# Nanobody design review: a Kocuria HAD domain-containing protein

The target is a HAD domain-containing protein from Kocuria.

Target sequence: MLTIACDIDGVLQPMDPLQTRHLSSLIKLPDVQHGTILTQHAADALREWQRVPGVRLLWHTTWRSPYTDDLTEALQMPAIDHFATDEQFLRPVPGFMWWKLAAVVHWLRHTATADDHLIWIDDDISDARENGEISDLVITDPRLHLISPSLELGLMPQDLGEIQQLIQLLA

Starting nanobody, numbered sequentially like the target: QVQLVESGGGLVRTGGSLRLSCAASGSTLPLYHAKWYRQAPGLQREWIATIKRFGRAAYASSVEGRFTGSRENEETVYLYLNNLEPEDTAVYYCEVTPRNSPLSYWGQGTQVTVSS

Modelled complex:
């Protein structure tokens, strides 16, 4: 099973969308989260991933229901479930400061089999790696595939190409 | 209960400077990422800066070179606004996402008004 855990801000929503206009048109959603702007190429990719047999697409974002449901409704997509449950708020792991990482480590240790794979898409991954927040054992786990777009630009064509290659290999 | 408080807004002339601050009150909340947004009347909220825990900052192209974010400690973040122009007039908001929680906290906003 291939799982995609996808953030929204800095991934689907470039935080500085004017920098992306020459690469993709923009989708403006004024009624979602006080105004949300996505790149068309990221929204198209999200829709495609949801249709791939053997892929489970999940949110891994500080956006929660109903806001994530508002987004999928505006994009005319089926609802997307969350990678992490609310119970992870109530059980902080000593030495794990980042709740998104804690959920991924829990999945690697307690949920995933050897044949399961996770693509984790989050703009914060690069800084977390560079600052030593993600252990080498986690980074080198062959089941885990890290995609870290820039916050300003979100998913770029090279990121989308890398994700598509992983889908071709692992789904 | 945690409340974020933005402060430091006000009326300033074109070319002037302000320092905004964002601080938690009522408890110690580790600031993992602090983000600054602004919203002018009739416009969508615009992201302007992100100040990460380890001091790395990112800026919208509209403000790069004029605005500087800094982190005083785990509880306070600043945004220095320099060379202000009338189009910088907006309510400025701070958003904080604690590292150990998927919750976001927002402040009430602080008004910045730049006169010609």
């Amino acid at each position: 099973m291939l799982t995609i855990a996808c953030d929204i801000d800095g991934v689907l929503q470039p935080m500085d969308p004017l920098q992306t206009r020459h690469l993709s048109s923009l989708i403006k959603l004024p009624d979602v989260q006080h105004g949300t702007i996505l790149t068309q190429h990221a929204a198209d990719a999200l829709r495609e991933w949801q249709r791939v047999p053997g892929v489970r697409l999940l949110w891994h974002t500080t956006w929660r229901s109903p806001y994530t449901d508002d987004l999928t409704e505006a994009l005319q997509m089926p609802a997307i479930d969350h990678f992490a449950t609310d119970e992870q708020f109530l059980r902080p792991v000593p030495g794990f400061m980042w709740w998104k990482l804690a959920a991924v480590v829990h999945w690697l240790r307690h949920t995933a089999t050897a044949d399961d794979h996770l693509i984790w898409i989050d703009d914060d991954i690069s800084d977390a790696r560079e600052n030593g927040e993600i252990s080498d054992l986690v980074i080198t786990d062959p089941r885990l595939h890290l995609i870290s777009p820039s916050l300003e630009l979100g998913l770029m064509p090279q990121d989308l190409g890398e994700i598509q290659q992983l889908i071709q290999l692992l789904a | 209960q945690v409340q974020l408080v933005e402060s430091g807004g006000g009326l300033v002339r074109t070319g002037g400077s302000l320092r905004l601050s964002c601080a938690a009150s009522g408890s110690t909340l580790p600031l993992y990422h602090a983000k600054w947004y602004r919203q002018a009347p009739g416009l969508q909220r615009e992201w302007i800066a992100t100040i990460k825990r380890f001091g790395r900052a990112a800026y919208a192209s509209s403000v790069e070179g004029r605005f500087t974010g800094s982190r005083e400690n785990e509880e306070t973040v600043y945004l220095y606004l320099n060379n202000l122009e009338p189009e910088d007039t907006a309510v400025y908001y701070c958003e904080v996402t604690p590292r150990n929680s998927p919750l976001s906290y927002w402040g009430q906003g602080t008004q910045v008004t730049v006169s010609s």

All structures and binding outcomes here are computed predictions, not measurements.

## CDR2 and the base of CDR3

Against the parent sequence, initially the starting nanobody, T50→S with L103→V likely loses heavily on binding. In CDR2, T50 rests against target L151, which serine only grazes, while position 103 in CDR3 has no stable partner before or after. The missing threonine methyl may matter, although neither edit is isolated.

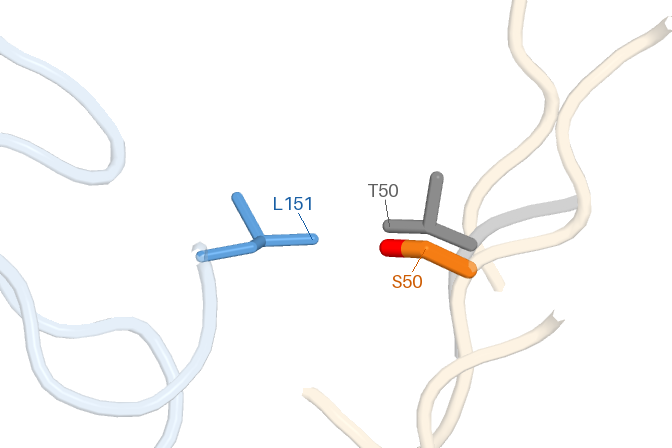
T50→S beside target L151, with the old side chain gray, the new one orange and target residues blue. In every panel, a dashed line is a polar contact in that particular model; the text follows the consensus of the predictions, so the two can differ.

The T97→E mutant in CDR3 ties with the parent sequence on predicted affinity and is set aside. Glutamate reaches target T62 better than threonine does but brings its negative charge near target D9, so packing and repulsion may cancel.

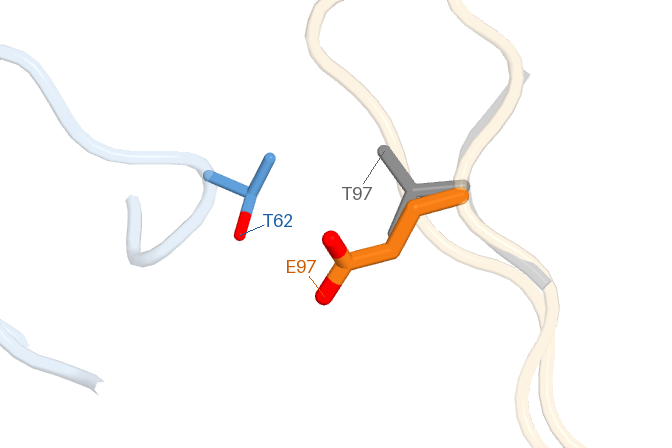
T97→E beside target T62.

## The CDR3 tip

If P98→K with S101→R is tested, it should come out far behind the parent sequence. Position 98 only brushes target W99 either way, but arginine loses the hydrogen bond from the S101 backbone to that tryptophan. Two long, charged side chains may disturb the loop's fit.

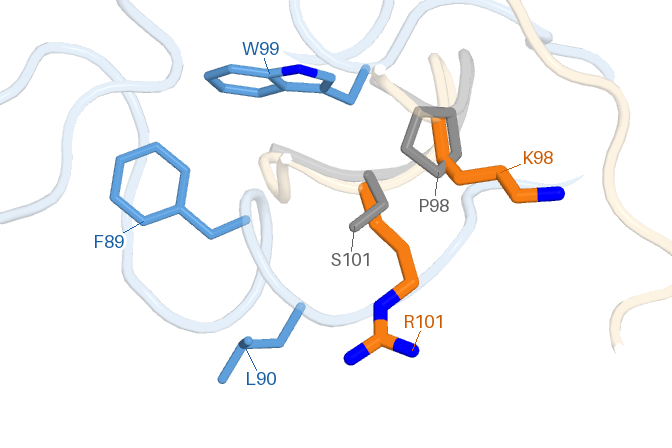
S101→R and P98→K with target F89, L90 and W99.

R99→K is expected to weaken binding. Binder R99 lies against target W98, pairs backbones with target W99 and forms a salt bridge with target E133. Lysine retains only glancing contacts, suggesting that positive charge alone is not enough here.

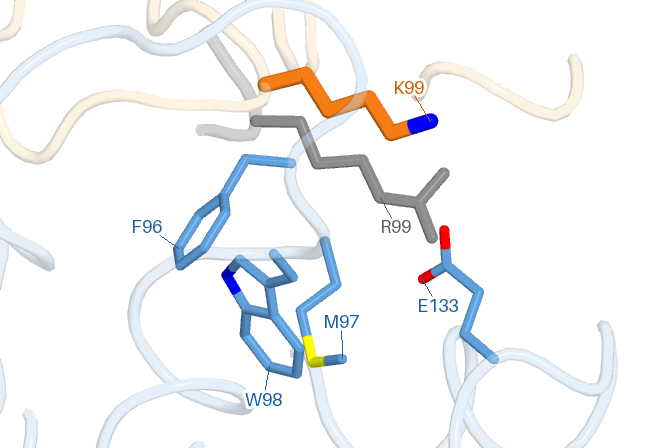
R99→K with target F96, M97, W98 and E133.

Relative to the parent sequence, S101→A is predicted to make a better binder. Alanine keeps the backbone hydrogen bond to target W99 and adds packing against target R91 and P92, where a small nonpolar group probably fits better than a hydroxyl. The edit is carried forward.

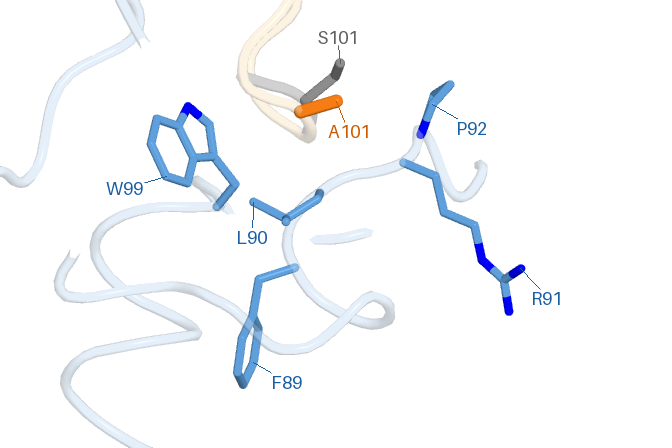
S101→A with target F89, L90, R91, P92 and W99.

## Across CDR2 and CDR3

The mutant combining Y59→F and P102→T is judged far worse than the parent sequence in computed binding. CDR2 position 59 stays marginal. Threonine keeps proline's contacts with target L90 and W99 but loses target R64, and binder L103 leaves target P92. Altered CDR3 geometry is a plausible cause.

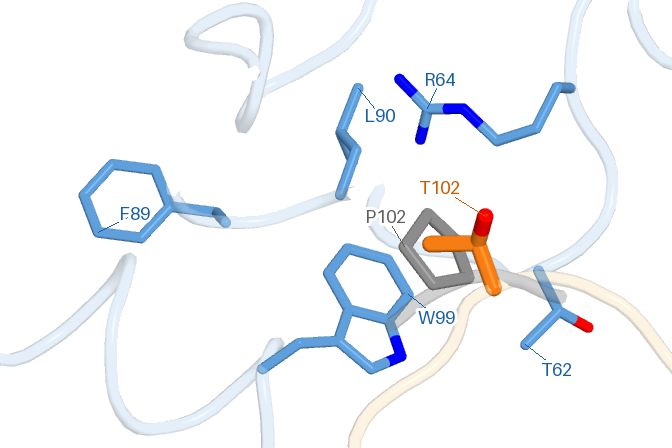
P102→T with target T62, R64, F89, L90 and W99.

Against the parent sequence, A58→Y with R99→H likely wins on binding. In CDR2, tyrosine settles onto target L151, which alanine scarcely reaches. Histidine preserves the backbone pairing with target W99, replaces the salt bridge to target E133 with a hydrogen bond, and adds contact with target M97 and a hydrogen bond to the target W98 backbone. Binder K52 and R53 also gain salt bridges. Either edit could be responsible, and both are kept.

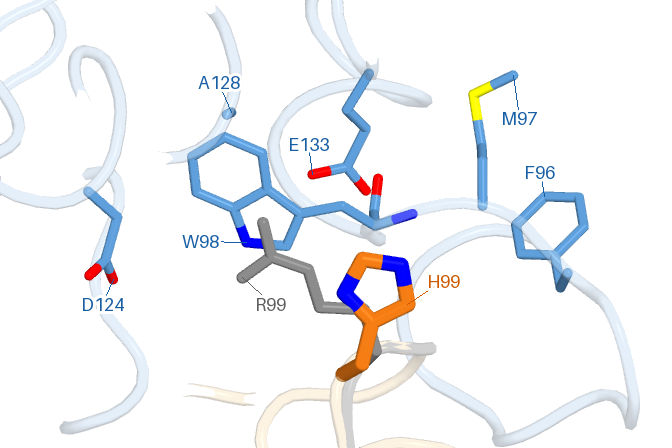
R99→H with target residues including M97, W98 and E133.

T97→E, tried on this new parent sequence, again ties on predicted affinity and is not kept. Threonine has no lasting contact to lose, and glutamate adds only a like charge near target D9, apparently at little cost.

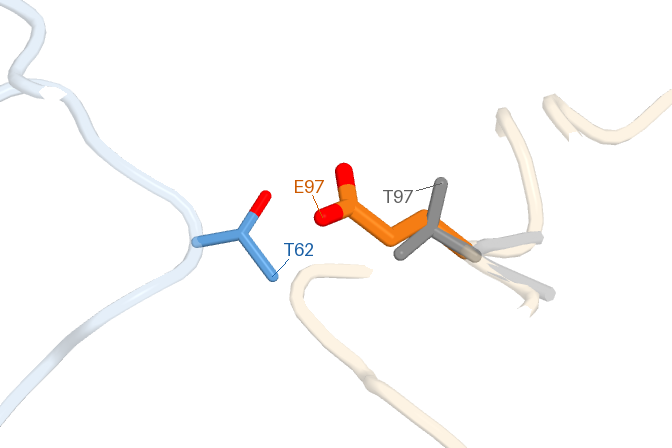
T97→E near target T62.

If Y58→N with H99→D is tested, it should fall far behind the parent sequence. N58 still meets target L151 and adds a hydrogen bond to target E152, but D99 loses target M97 and the bond to target E133. A carboxylate is probably a poor neighbor for that glutamate, though losing the tyrosine ring may also count.

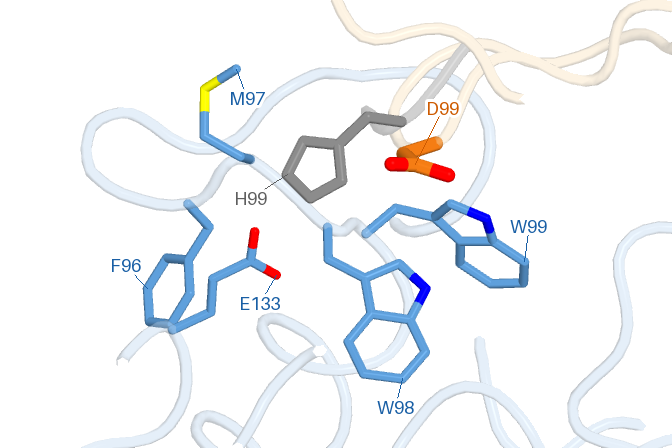
H99→D with target F96, M97, W98, W99 and E133.

## CDR3 around position 102

P102→T alone is expected to weaken binding greatly. Proline nestles among target T62, R64, L90 and W99, whereas threonine meets target Y67 instead. Binder H99 also loses its hydrogen bonds to target W99 and E133, suggesting that the rigid proline ring helps position the whole loop.

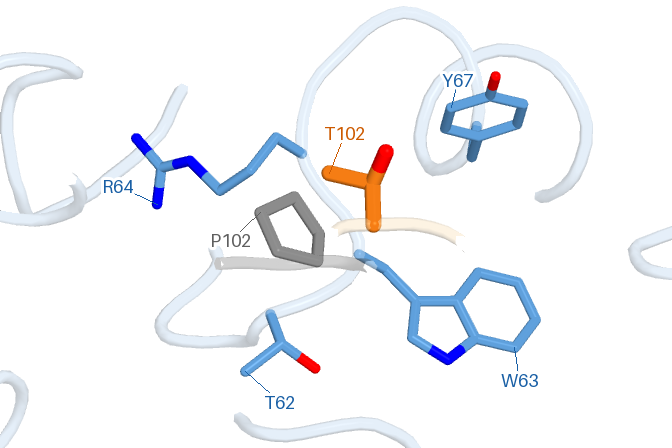
P102→T with target T62, W63, R64 and Y67, the old binder laid onto the new pose.

N100→D with L103→I yields a binder modelled as equivalent to the parent sequence, and neither edit is kept. Aspartate holds target P92 and the hydrogen bond to the target V93 backbone but lets go of target F96, while isoleucine leaves target P92. New contacts from binder H33 and K52 may compensate.

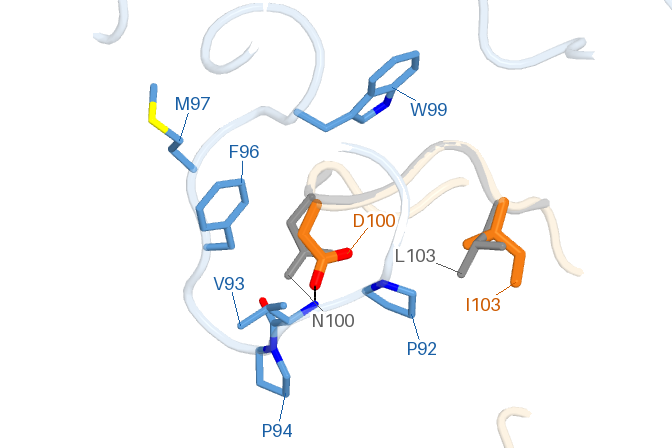
N100→D and L103→I with target residues including P92, V93 and F96.

The mutant pairing Y59→F with P102→G is judged worse than the parent sequence in predicted binding. F59 finds no stable partner. Glycine gains a backbone hydrogen bond with target F89 but gives up all of proline's packing, and its flexibility may loosen the loop.

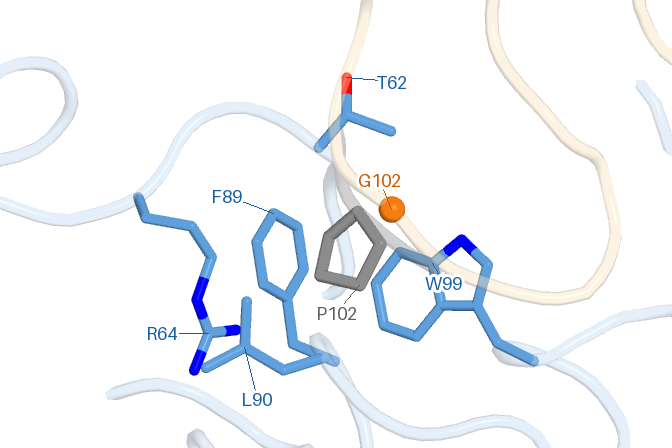
P102→G with target T62, R64, F89, L90 and W99.

## The target's acidic patch and the loops around it

Against the parent sequence, F54→L with L103→F likely ties on binding and is set aside. In CDR2, leucine keeps target N131 but loses target E133, while position 103 trades target P92 for target L90. Binder K52 and R56 gain salt bridges to target D127 as K52 loses one to target D123, so the exchanges may balance.

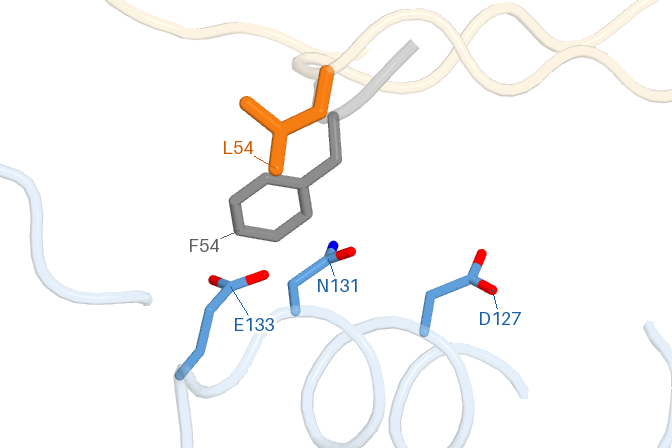
F54→L with target D127, N131 and E133.

The mutant carrying H33→T and R53→V wins on predicted affinity and becomes the parent sequence. CDR1 position 33 loses a faint contact with target D124, and CDR2 position 53 gives up a salt bridge to target E133. These losses do not explain the gain. It may be indirect, since binder T50 now meets target L151 and binder K52 hydrogen-bonds to the target D123 backbone.

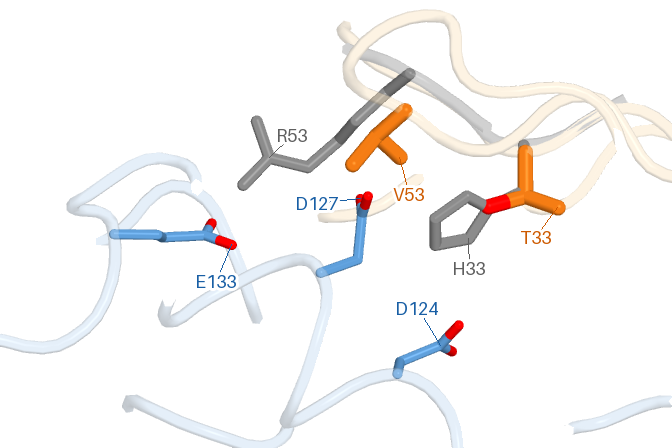
R53→V and H33→T with target D124, D127 and E133.

If T50→E with P102→N is tested, it should come out behind the parent sequence. Asparagine keeps target W99 and adds hydrogen bonds to target T62, R64 and F89. Glutamate keeps target L151 but puts negative charge near target D123 and D124, and binder framework residues Y37 and W47 lose contacts. Repulsion, loss of the proline ring or both may outweigh the new bonds.

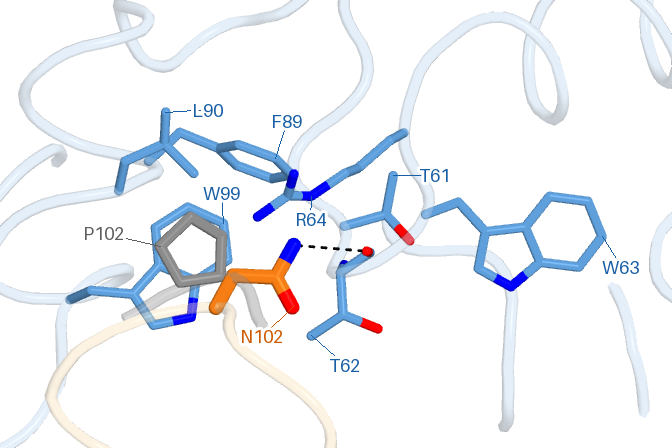
P102→N with target residues including T62, R64, F89 and W99.

V53→P with N100→H is expected to leave binding as is, so the parent sequence stays. Proline drops valine's slight contact with target D127, and histidine firms up a loose one with target P92. Both positions appear tolerant in this background.

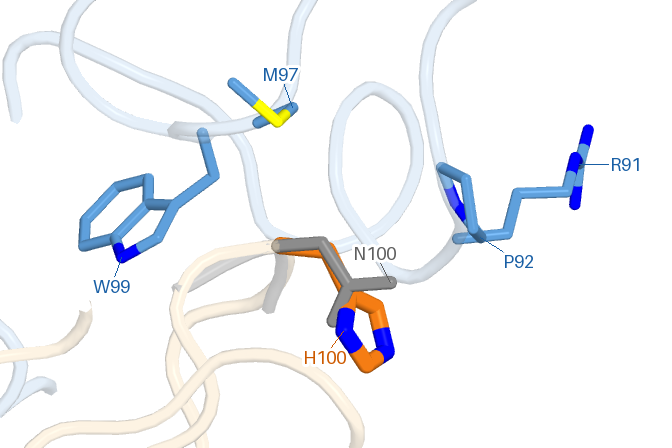
N100→H with target R91, P92, M97 and W99.

Relative to the parent sequence, K52→V with P102→T is predicted to make a much poorer binder. The mutant cannot be placed reliably on the target, so its contacts are unknown. Valine cannot reproduce the salt bridges from K52 to target D123 and D124, but P102→T is already damaging alone, leaving the lysine's share uncertain.

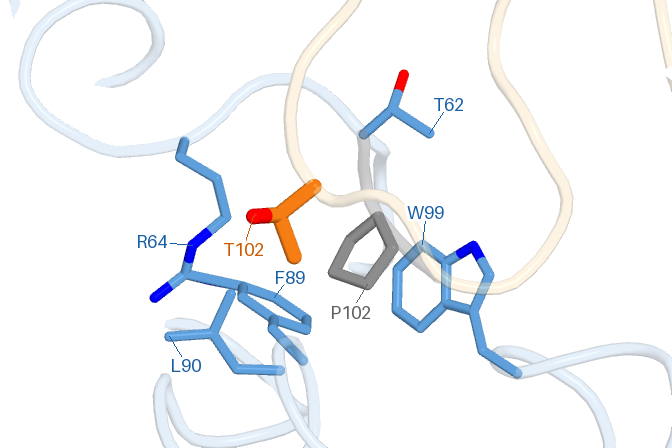
P102→T with target T62, R64, F89, L90 and W99, the mutant laid onto the earlier design's pose.

The R56→N mutant is judged equivalent to the parent sequence in computed binding and is not kept. This CDR2 position exchanges a salt bridge with target E130 for a hydrogen bond to target D127, which binder Y58 now also reaches. The arginine's charge seems replaceable.

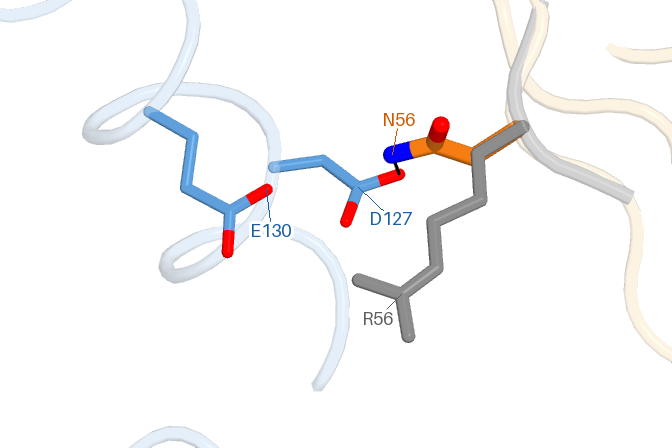
R56→N with target D127 and E130.

## The whole interface

The best design carries H33→T, R53→V, A58→Y, R99→H and S101→A. It is predicted to bind far better than the starting nanobody, with a confidently modelled interface.

Final sequence: QVQLVESGGGLVRTGGSLRLSCAASGSTLPLYTAKWYRQAPGLQREWIATIKVFGRAYYASSVEGRFTGSRENEETVYLYLNNLEPEDTAVYYCEVTPHNAPLSYWGQGTQVTVSS

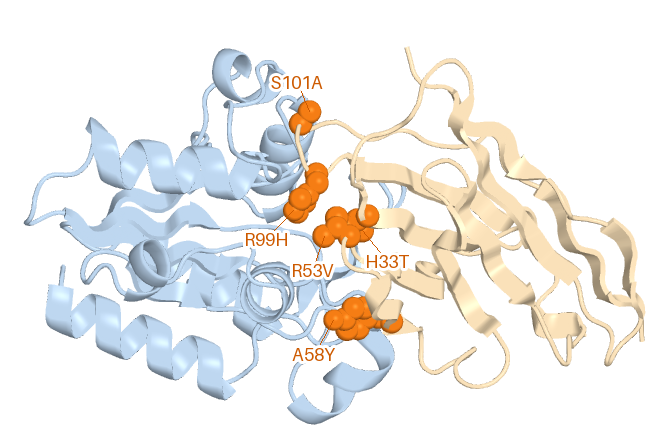
The final complex, with the target pale blue, the binder pale orange and side chains that differ from the start as orange spheres.

The predictions favor a CDR3 whose backbone hydrogen-bonds to target W99. Binder position 99 does well with a side chain that lies against target W98 and bonds to target E133, as histidine and arginine do. Position 101 prefers a small alanine, and position 102 prefers proline: every mutant replacing it is predicted to lose.

Elsewhere, the favored design covers target M15 and L151 with binder Y37, W47, T50 and Y58, while binder S61 hydrogen-bonds to target D16. Binder K52 offers positive charge to target D123 and D124, and binder F54 rests on target N131 and E133. These roles come from modelled contacts, without single edits to confirm them.

The predictions argue against lysine at binder position 99 and, less certainly because the edits are paired, against aspartate there, serine or glutamate at 50, and long cationic side chains at 98 and 101. Binder positions 53, 54, 56, 97 and 100 appear to leave the most room for variation.